# Variants of a nanobody against reverse transcriptase

The target was a reverse transcriptase, possibly a single domain of it: MHSAAWQHRHNGIQDRFVKALPARLGTVHVNRRVPHSTSNLRPDIVVVNEDESRVIIVDVTVPFENEPQALLQARETKKAKYAGIAEELRTQGYEATVDALIVGALGSWDQNNEPVLRLCGISQRYAKLMRLLMCSDTIRWSRDIYVEHLTGTRQYAVGA

The starting nanobody, numbered sequentially along its chain, was: QVQLVESGGALVQPGGSLRLSCAASGFTFPIIVMRWYRQAPGKEREWVAGIISANSKTSYEDSVKGRFTISRDDARNTVYLQMNSLKPEDTAVYYCAAVVRRSPSSTRSRQYWGQGTQVTVSS

Modelled complex:
Amino acid sequence: MHSAAWQHRHNGIQDRFVKALPARLGTVHVNRRVPHSTSNLRPDIVVVNEDESRVIIVDVTVPFENEPQALLQARETKKAKYAGIAEELRTQGYEATVDALIVGALGSWDQNNEPVLRLCGISQRYAKLMRLLMCSDTIRWSRDIYVEHLTGTRQYAVGA
Amino acid sequence: QVQLVESGGALVQPGGSLRLSCAASGFTFPIIVMRWYRQAPGKEREWVAGIISANSKTSYEDSVKGRFTISRDDARNTVYLQMNSLKPEDTAVYYCAAVVRRSPSSTRSRQYWGQGTQVTVSS
């Protein structure tokens, strides 16, 4: 599953989340190596606050809801992937958190996203619209991915 | 009242060496990490090196590995940055920083900053 449409779906969620982050949360790194870490891994989002000695690592994923625990398993996989980085940062004196932001491919919102939004200081008012748009966008992208698969014809504009 | 005082900044020729010192005082809770940062003209402040108080484990930014050494005097709450093989791109204001827990029961930390010492590498 390597089509540009999959990447656009992922990036759409990521971009909305990054836009929602308050400026005072810290410096945002997107698809970059984690500062202060020896790892070559590049999480989707890393927020570093040097003044508070805090690092937040969040990956975005869009699993298919094909079994009862699909969203939970996807979240635990992402947490495990970066757990070593988080521990490395903690031994350097950082408060480090790893989590995921998950929207199912069929448009479901993972309720375990809510602690992530609170950690990042995203207001309830802003989050209400953001959740709706992320889920709506995901459904539309998932439909376009399916139609592209069947027809061989792209259903979306690049950068829209 | 907490204080971090850097010293040792100077003008030095490329290839030269310099040793910075940072003395910490006035901290109520133990310092758990000491760090060096630098800020070149027109650039954002960047992390350079760190040392953990409990076990003296060090870490370095890639561009300074093998050239810079961070060390600590356990008895004096002082951290040093030995800078060897200096290059013009090392020109910056160097800042010392210290991390403490906000309270004995808190996992939250605060990083305190020194005022900086100027290092200039120029022929």

Every structure and every verdict on binding here came from prediction rather than measurement.

1. I32D and R35S on the binder: predicted binding went far down against the starting sequence. Both positions lay in CDR1, the first of the nanobody's variable loops. I32 had only grazed the target's G93, whereas R35 had hydrogen-bonded to the backbone of target Q92 and rested against target Y94. The variant could not be placed on the target with confidence, so there were no new contacts to read. Losing the long arginine seemed the likelier cause, though this step could not separate that from the new negative charge at 32. Neither change was kept.

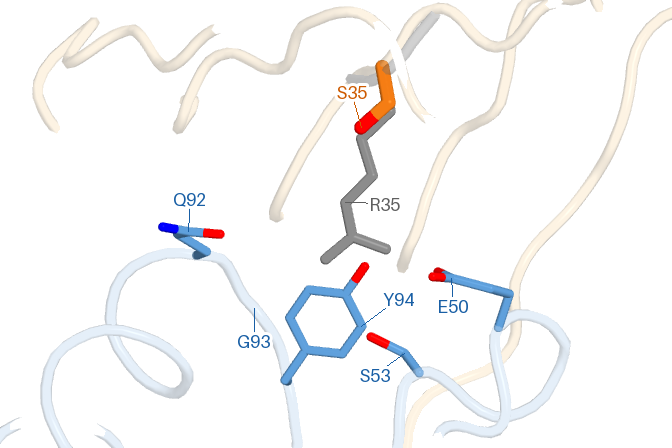
R35S, overlaid on the starting pose near target E50, S53, Q92, G93 and Y94, with the old side chain gray, the new one orange and target residues blue. Here and below, any dashes link polar atoms that lie close in one sampled model; some don't hold up in repeat predictions, and the text doesn't count them.

2. With R35S introduced alone, the predicted affinity of the binder for the target fell steeply. Again no reliable pose emerged, so this change was enough to do the damage without I32D. Serine can form hydrogen bonds, but it was probably too short to reach the backbone of target Q92 or to cover the ring of target Y94. The starting design remained the parent sequence.

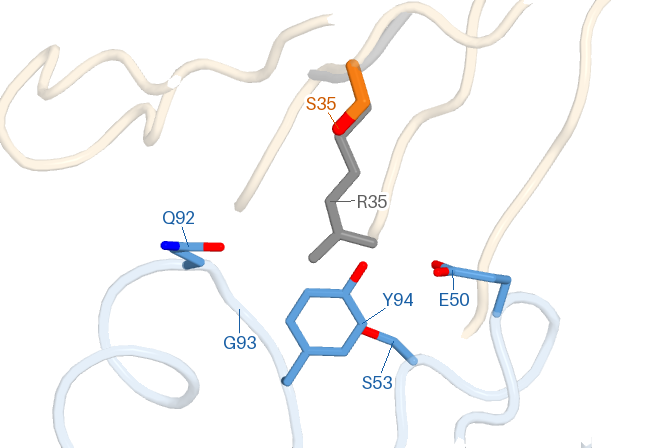
R35S, overlaid on the starting pose, with target E50, S53, Q92, G93 and Y94.

3. In comparison to the parent sequence, the binder carrying I52V showed a gain in predicted affinity. This CDR2 isoleucine had leaned on T91 and Q92, in a helix of the target. Valine, one carbon smaller and still branched and hydrophobic, kept only the contact with Q92. The smaller side chain may have let the loop settle more comfortably against the helix, although the contacts alone did not explain the gain. I52V was carried forward.

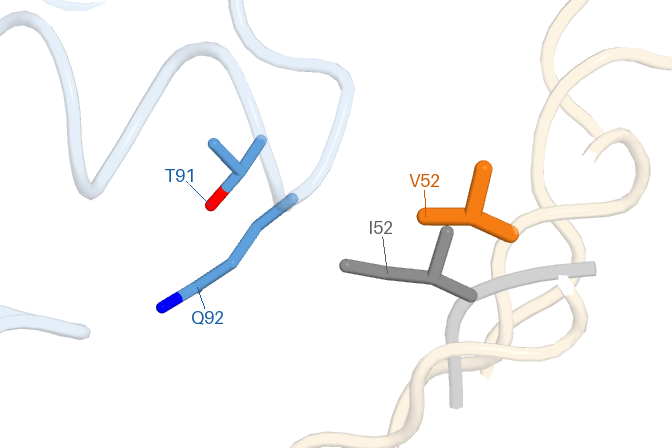
I52V beside target T91 and Q92.

4. S59L with V99E greatly weakened predicted binding. In the parent sequence, S59 in CDR2 had sat against target Q92, and V99 in CDR3 against S53 on a target strand. No dependable placement was found for the variant. Leucine might have crowded the helix, or glutamate might have put a charge where shedding its water was costly, but the two effects could not be told apart. Both changes were dropped.

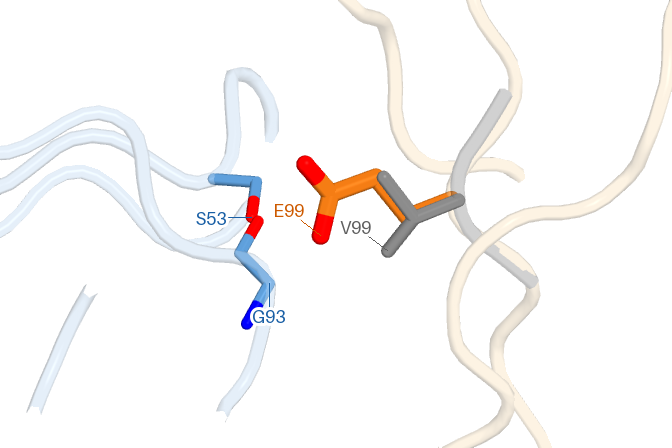
V99E, overlaid on the parent's pose, with target S53 and G93.

5. The F29L and V100T form of the binder was predicted to grip the target more tightly. Neither position 29 in CDR1 nor position 100 in CDR3 made a lasting contact with the target, before or after. Further along CDR3, however, S109 gained a backbone hydrogen bond to E95 on a target strand. This suggested an indirect effect, in which a smaller hydrophobic residue at 29 or a more polar one at 100 altered how the loops lay. Neither could be credited alone, and both entered the parent sequence.

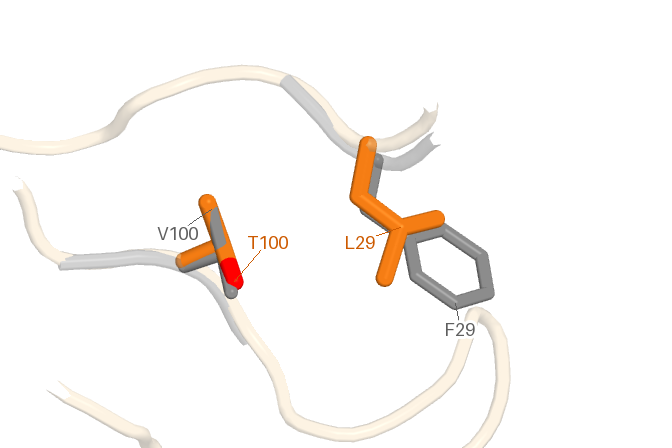
F29L and V100T, with no target residue near enough to be drawn.

6. T107D and S109L on the binder: computed binding went up against the parent sequence. Both were in CDR3. Position 107 only brushed target E95, whether as threonine or as aspartate. At 109, the backbone hydrogen bond to E95 gave way to a leucine lying against target S53 and E95. Even polar residues offer carbon atoms for a hydrophobic side chain to cover, so this packing was a plausible source of the gain, though S109L was not tested alone. Both changes were carried forward.

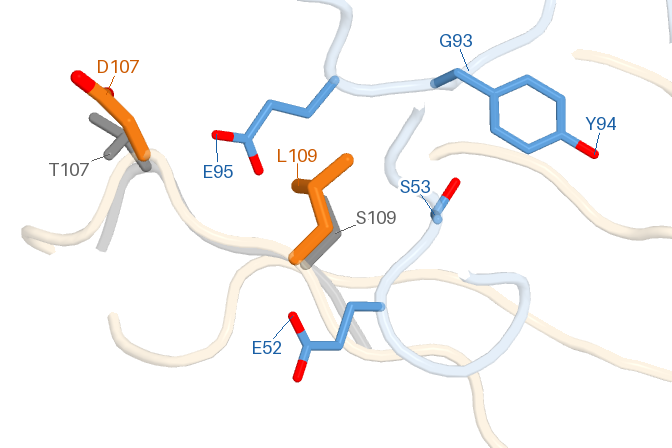
S109L and T107D with target E52, S53, G93, Y94 and E95.

7. With N55D and K57T introduced, the modelled affinity held about steady. In CDR2, position 55 had no persistent contact in either form. K57 had hydrogen-bonded to target T91, which the shorter threonine scarcely reached. Elsewhere, the binder's L109 lost its contact with target E95, while its R108 was no longer close to the like charge of target R54. Either these interactions mattered little, or the relief of repulsion offset the losses. The parent sequence stayed as it was.

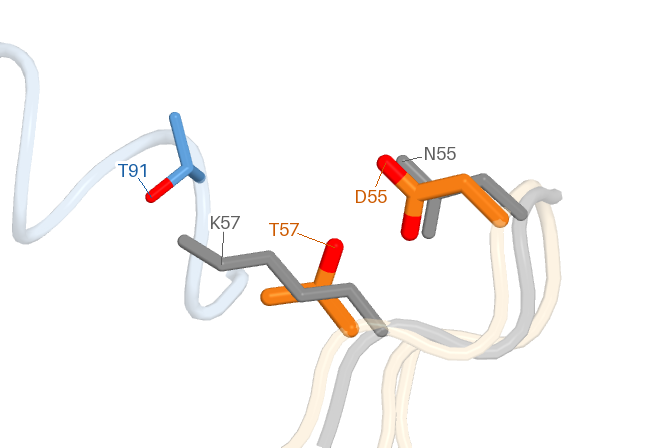
K57T and N55D with target T91.

8. Compared with the parent sequence, the binder carrying V99Q and R108Y showed a large loss of predicted affinity. Within CDR3, V99 had rested on target S53, and R108 had been near the positive charge of target R54. Tyrosine would have removed that repulsion, yet the variant had no trustworthy pose. As in step 4, a longer, polar residue at 99 accompanied a steep fall, which cast suspicion on that position without isolating it. The pair was discarded.

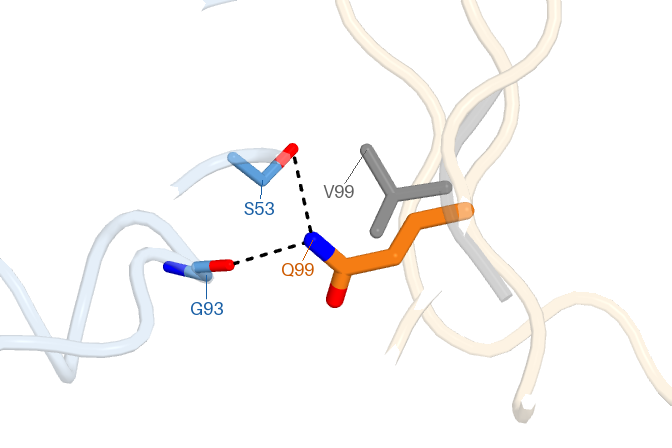
V99Q with target S53 and G93.

9. V99H with Q111R sharply weakened computed binding. Of these CDR3 residues, H99 still lay against target S53 and added hydrogen bonds to the backbone of target E50 and D51. R111 stayed against those two acidic residues and formed a salt bridge with D51, but lost the glutamine's hydrogen bond to the E50 backbone and its backbone-to-backbone bond with D51. The binder also lost the bonds from R35 to the backbone of target G93 and from K57 to target T91, along with the contact of L109 with target S53. The larger side chains had apparently won attractive local contacts at the expense of the wider fit. Neither was kept.

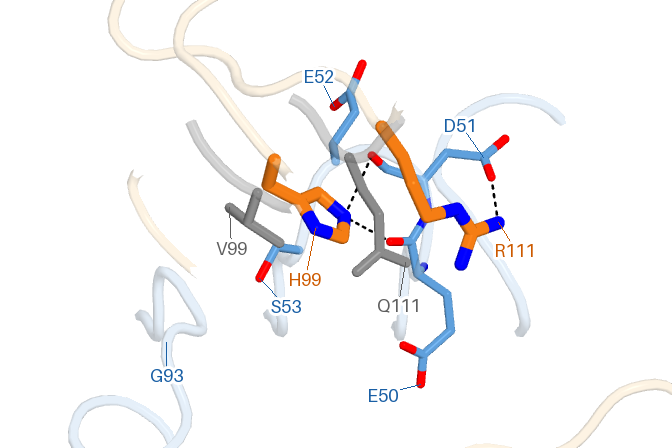
Q111R and V99H with target E50, D51, E52, S53 and G93.

10. The K57T and R110K form was predicted to hold the target about as tightly as the parent sequence did. Threonine at 57 gave up the hydrogen bond to target T91, and the binder's L109 again slipped off target E95. In CDR3, lysine at 110 preserved both the positive charge and the glancing contact with target D51. The bond from K57 therefore looked dispensable, and the swap at 110 looked tolerable. These changes were not carried forward.

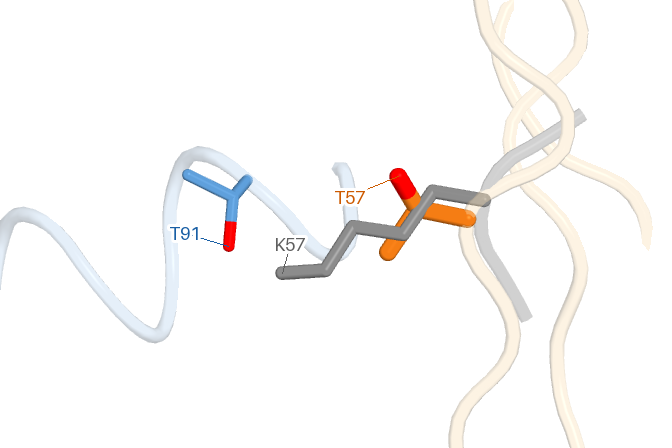
K57T with target T91.

11. R35L on the binder: predicted binding dropped far below that of the parent sequence. By this stage, R35 was hydrogen-bonding to target S53 and to the backbone of target Q92 and G93, while lying against target Y94. With leucine, the complex could not be modelled confidently. Leucine offered hydrophobic surface, but its side chain had neither the reach of arginine nor any hydrogen-bond donor. Together with R35S, this suggested that the site needed length and polar bonding in the same residue. R35 was retained.

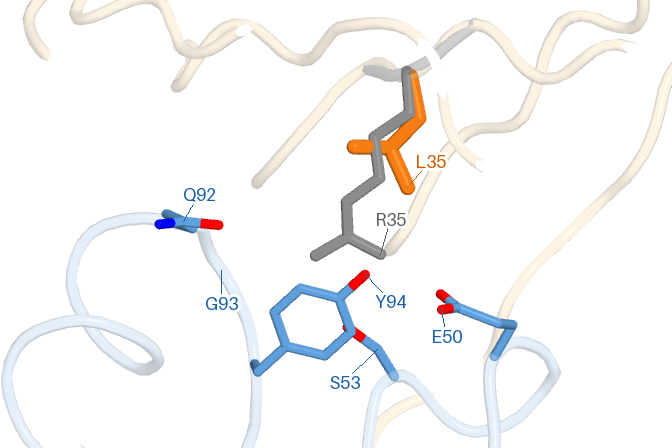
R35L, overlaid on the parent's pose, with target E50, S53, Q92, G93 and Y94.

12. With S59G and R108H introduced, the expected affinity stayed roughly level. Glycine, having no side chain, gave up the CDR2 contact with target Q92, and the bond from the binder's K57 to target T91 disappeared too. In CDR3, histidine at 108 exchanged an unfavorable approach to target R54 for a hydrogen bond with target E95. A gain in one loop may have cancelled a loss in the other, or both may have been minor. The parent sequence was unchanged.

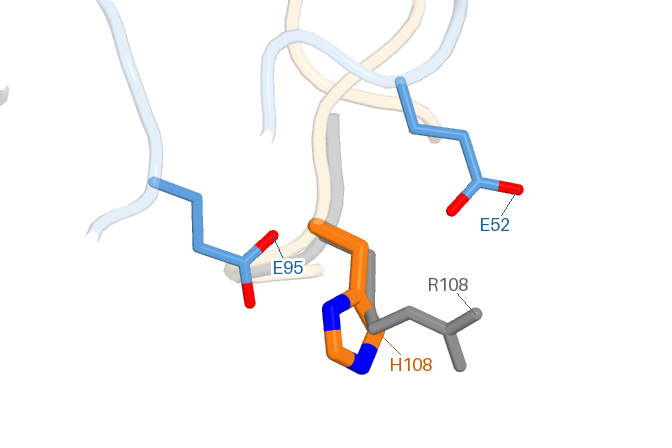
R108H with target E52 and E95.

13. Relative to the parent sequence, the binder carrying V99I showed a large loss of modelled affinity. Valine had sat snugly against target S53, whereas isoleucine only skimmed target S53 and G93. The binder's L109 gained a backbone hydrogen bond to target E95, but over in CDR2, V52 came away from target Q92 and K57 lost its bond to target T91. One extra carbon, with no change in polarity, had seemingly shifted how the binder was seated. Glutamate, glutamine and histidine were also larger than valine, so a tight limit on size fitted every replacement tried at 99. Valine stayed.

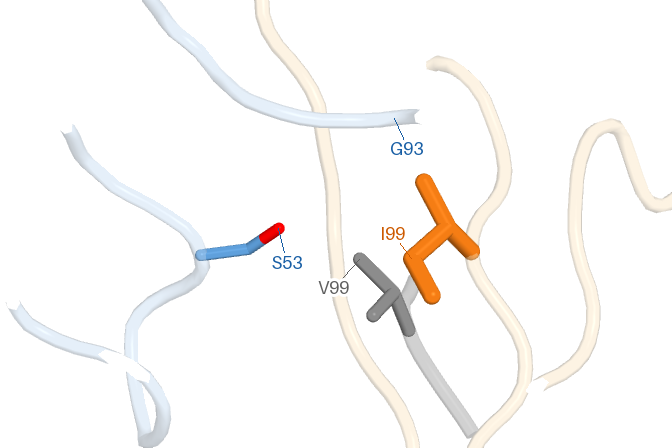
V99I with target S53 and G93.

14. R35W with K57H severely weakened predicted binding. The changes replaced the arginine that had engaged target S53, Q92, G93 and Y94, and the lysine that had bonded to target T91. No convincing pose was obtained. Since other variants had tolerated losing K57, tryptophan was the likelier culprit: its rigid, bulky ring probably could not reproduce the spread of hydrogen bonds from an arginine tip. Both changes were set aside.

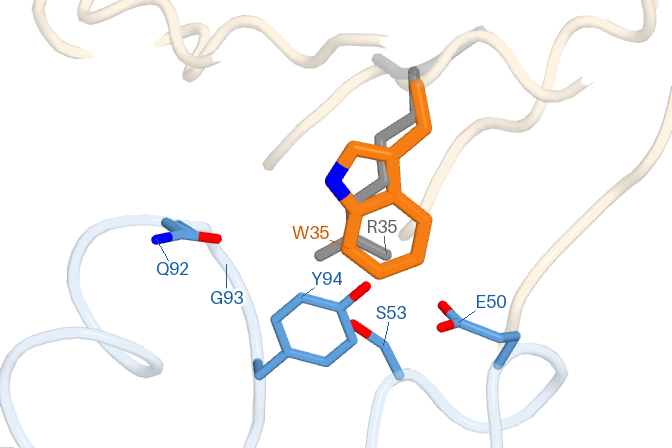
R35W, overlaid on the parent's pose, with target E50, S53, Q92, G93 and Y94.

15. The K57S form of the binder was predicted to grip the target about as tightly as the parent sequence. Serine lost the hydrogen bond to target T91 and found no stable contact in its place. Made alone, this change gave the clearest sign that the bond added little, perhaps because a flexible lysine could be satisfied nearly as well by water. It was not adopted.

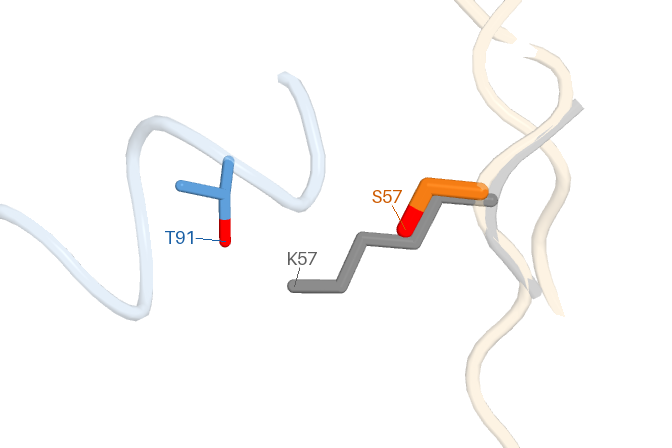
K57S with target T91.

The best design overall was the one from step 6, which carried F29L, I52V, V100T, T107D and S109L. Its predicted binding was far better than that of the start, and its interface was modelled with confidence.

Its sequence was: QVQLVESGGALVQPGGSLRLSCAASGFTLPIIVMRWYRQAPGKEREWVAGIVSANSKTSYEDSVKGRFTISRDDARNTVYLQMNSLKPEDTAVYYCAAVTRRSPSSDRLRQYWGQGTQVTVSS

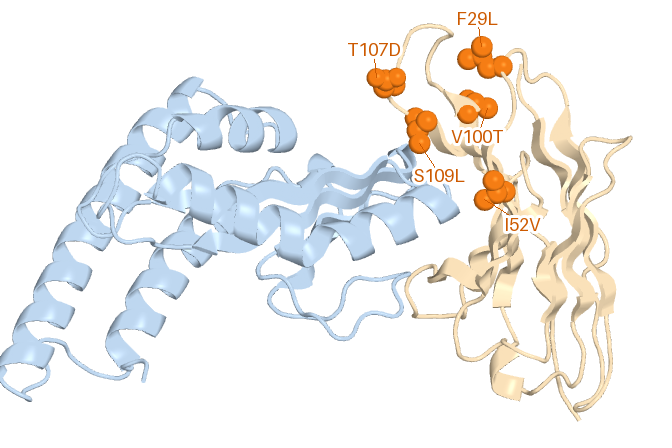
The whole final complex, with the target pale blue, the binder pale orange and the side chains that differ from the start as orange spheres.

For this target, the predictions favored above all an arginine at binder position 35, long enough to bond with target S53 and the backbone of Q92 and G93 while covering Y94, and a compact valine at 99 against target S53. They also favored valine over isoleucine at 52, beside target Q92. Leucine at 109, across target S53 and E95, was favored together with D107, as was the pair L29 and T100, which made no steady contact with the target.

In the final model, the target's acidic helical stretch met hydrogen-bond donors and a positive charge from the binder: Y37 bonded to E50, W113 to D51 and Q111 to the backbone of both, while R102 formed a salt bridge with E52. The binder's framework residue W47 lay against target H36. None of these binder positions was varied alone, so their importance remained an inference from the structure. Positions 55, 57, 59, 108 and 110 each accepted a change with little predicted effect.

What the predictions argued against was a short, hydrophobic or bulky aromatic substitute for R35, and a residue larger than valine at 99, even in a variant that offered new hydrogen bonds and a salt bridge.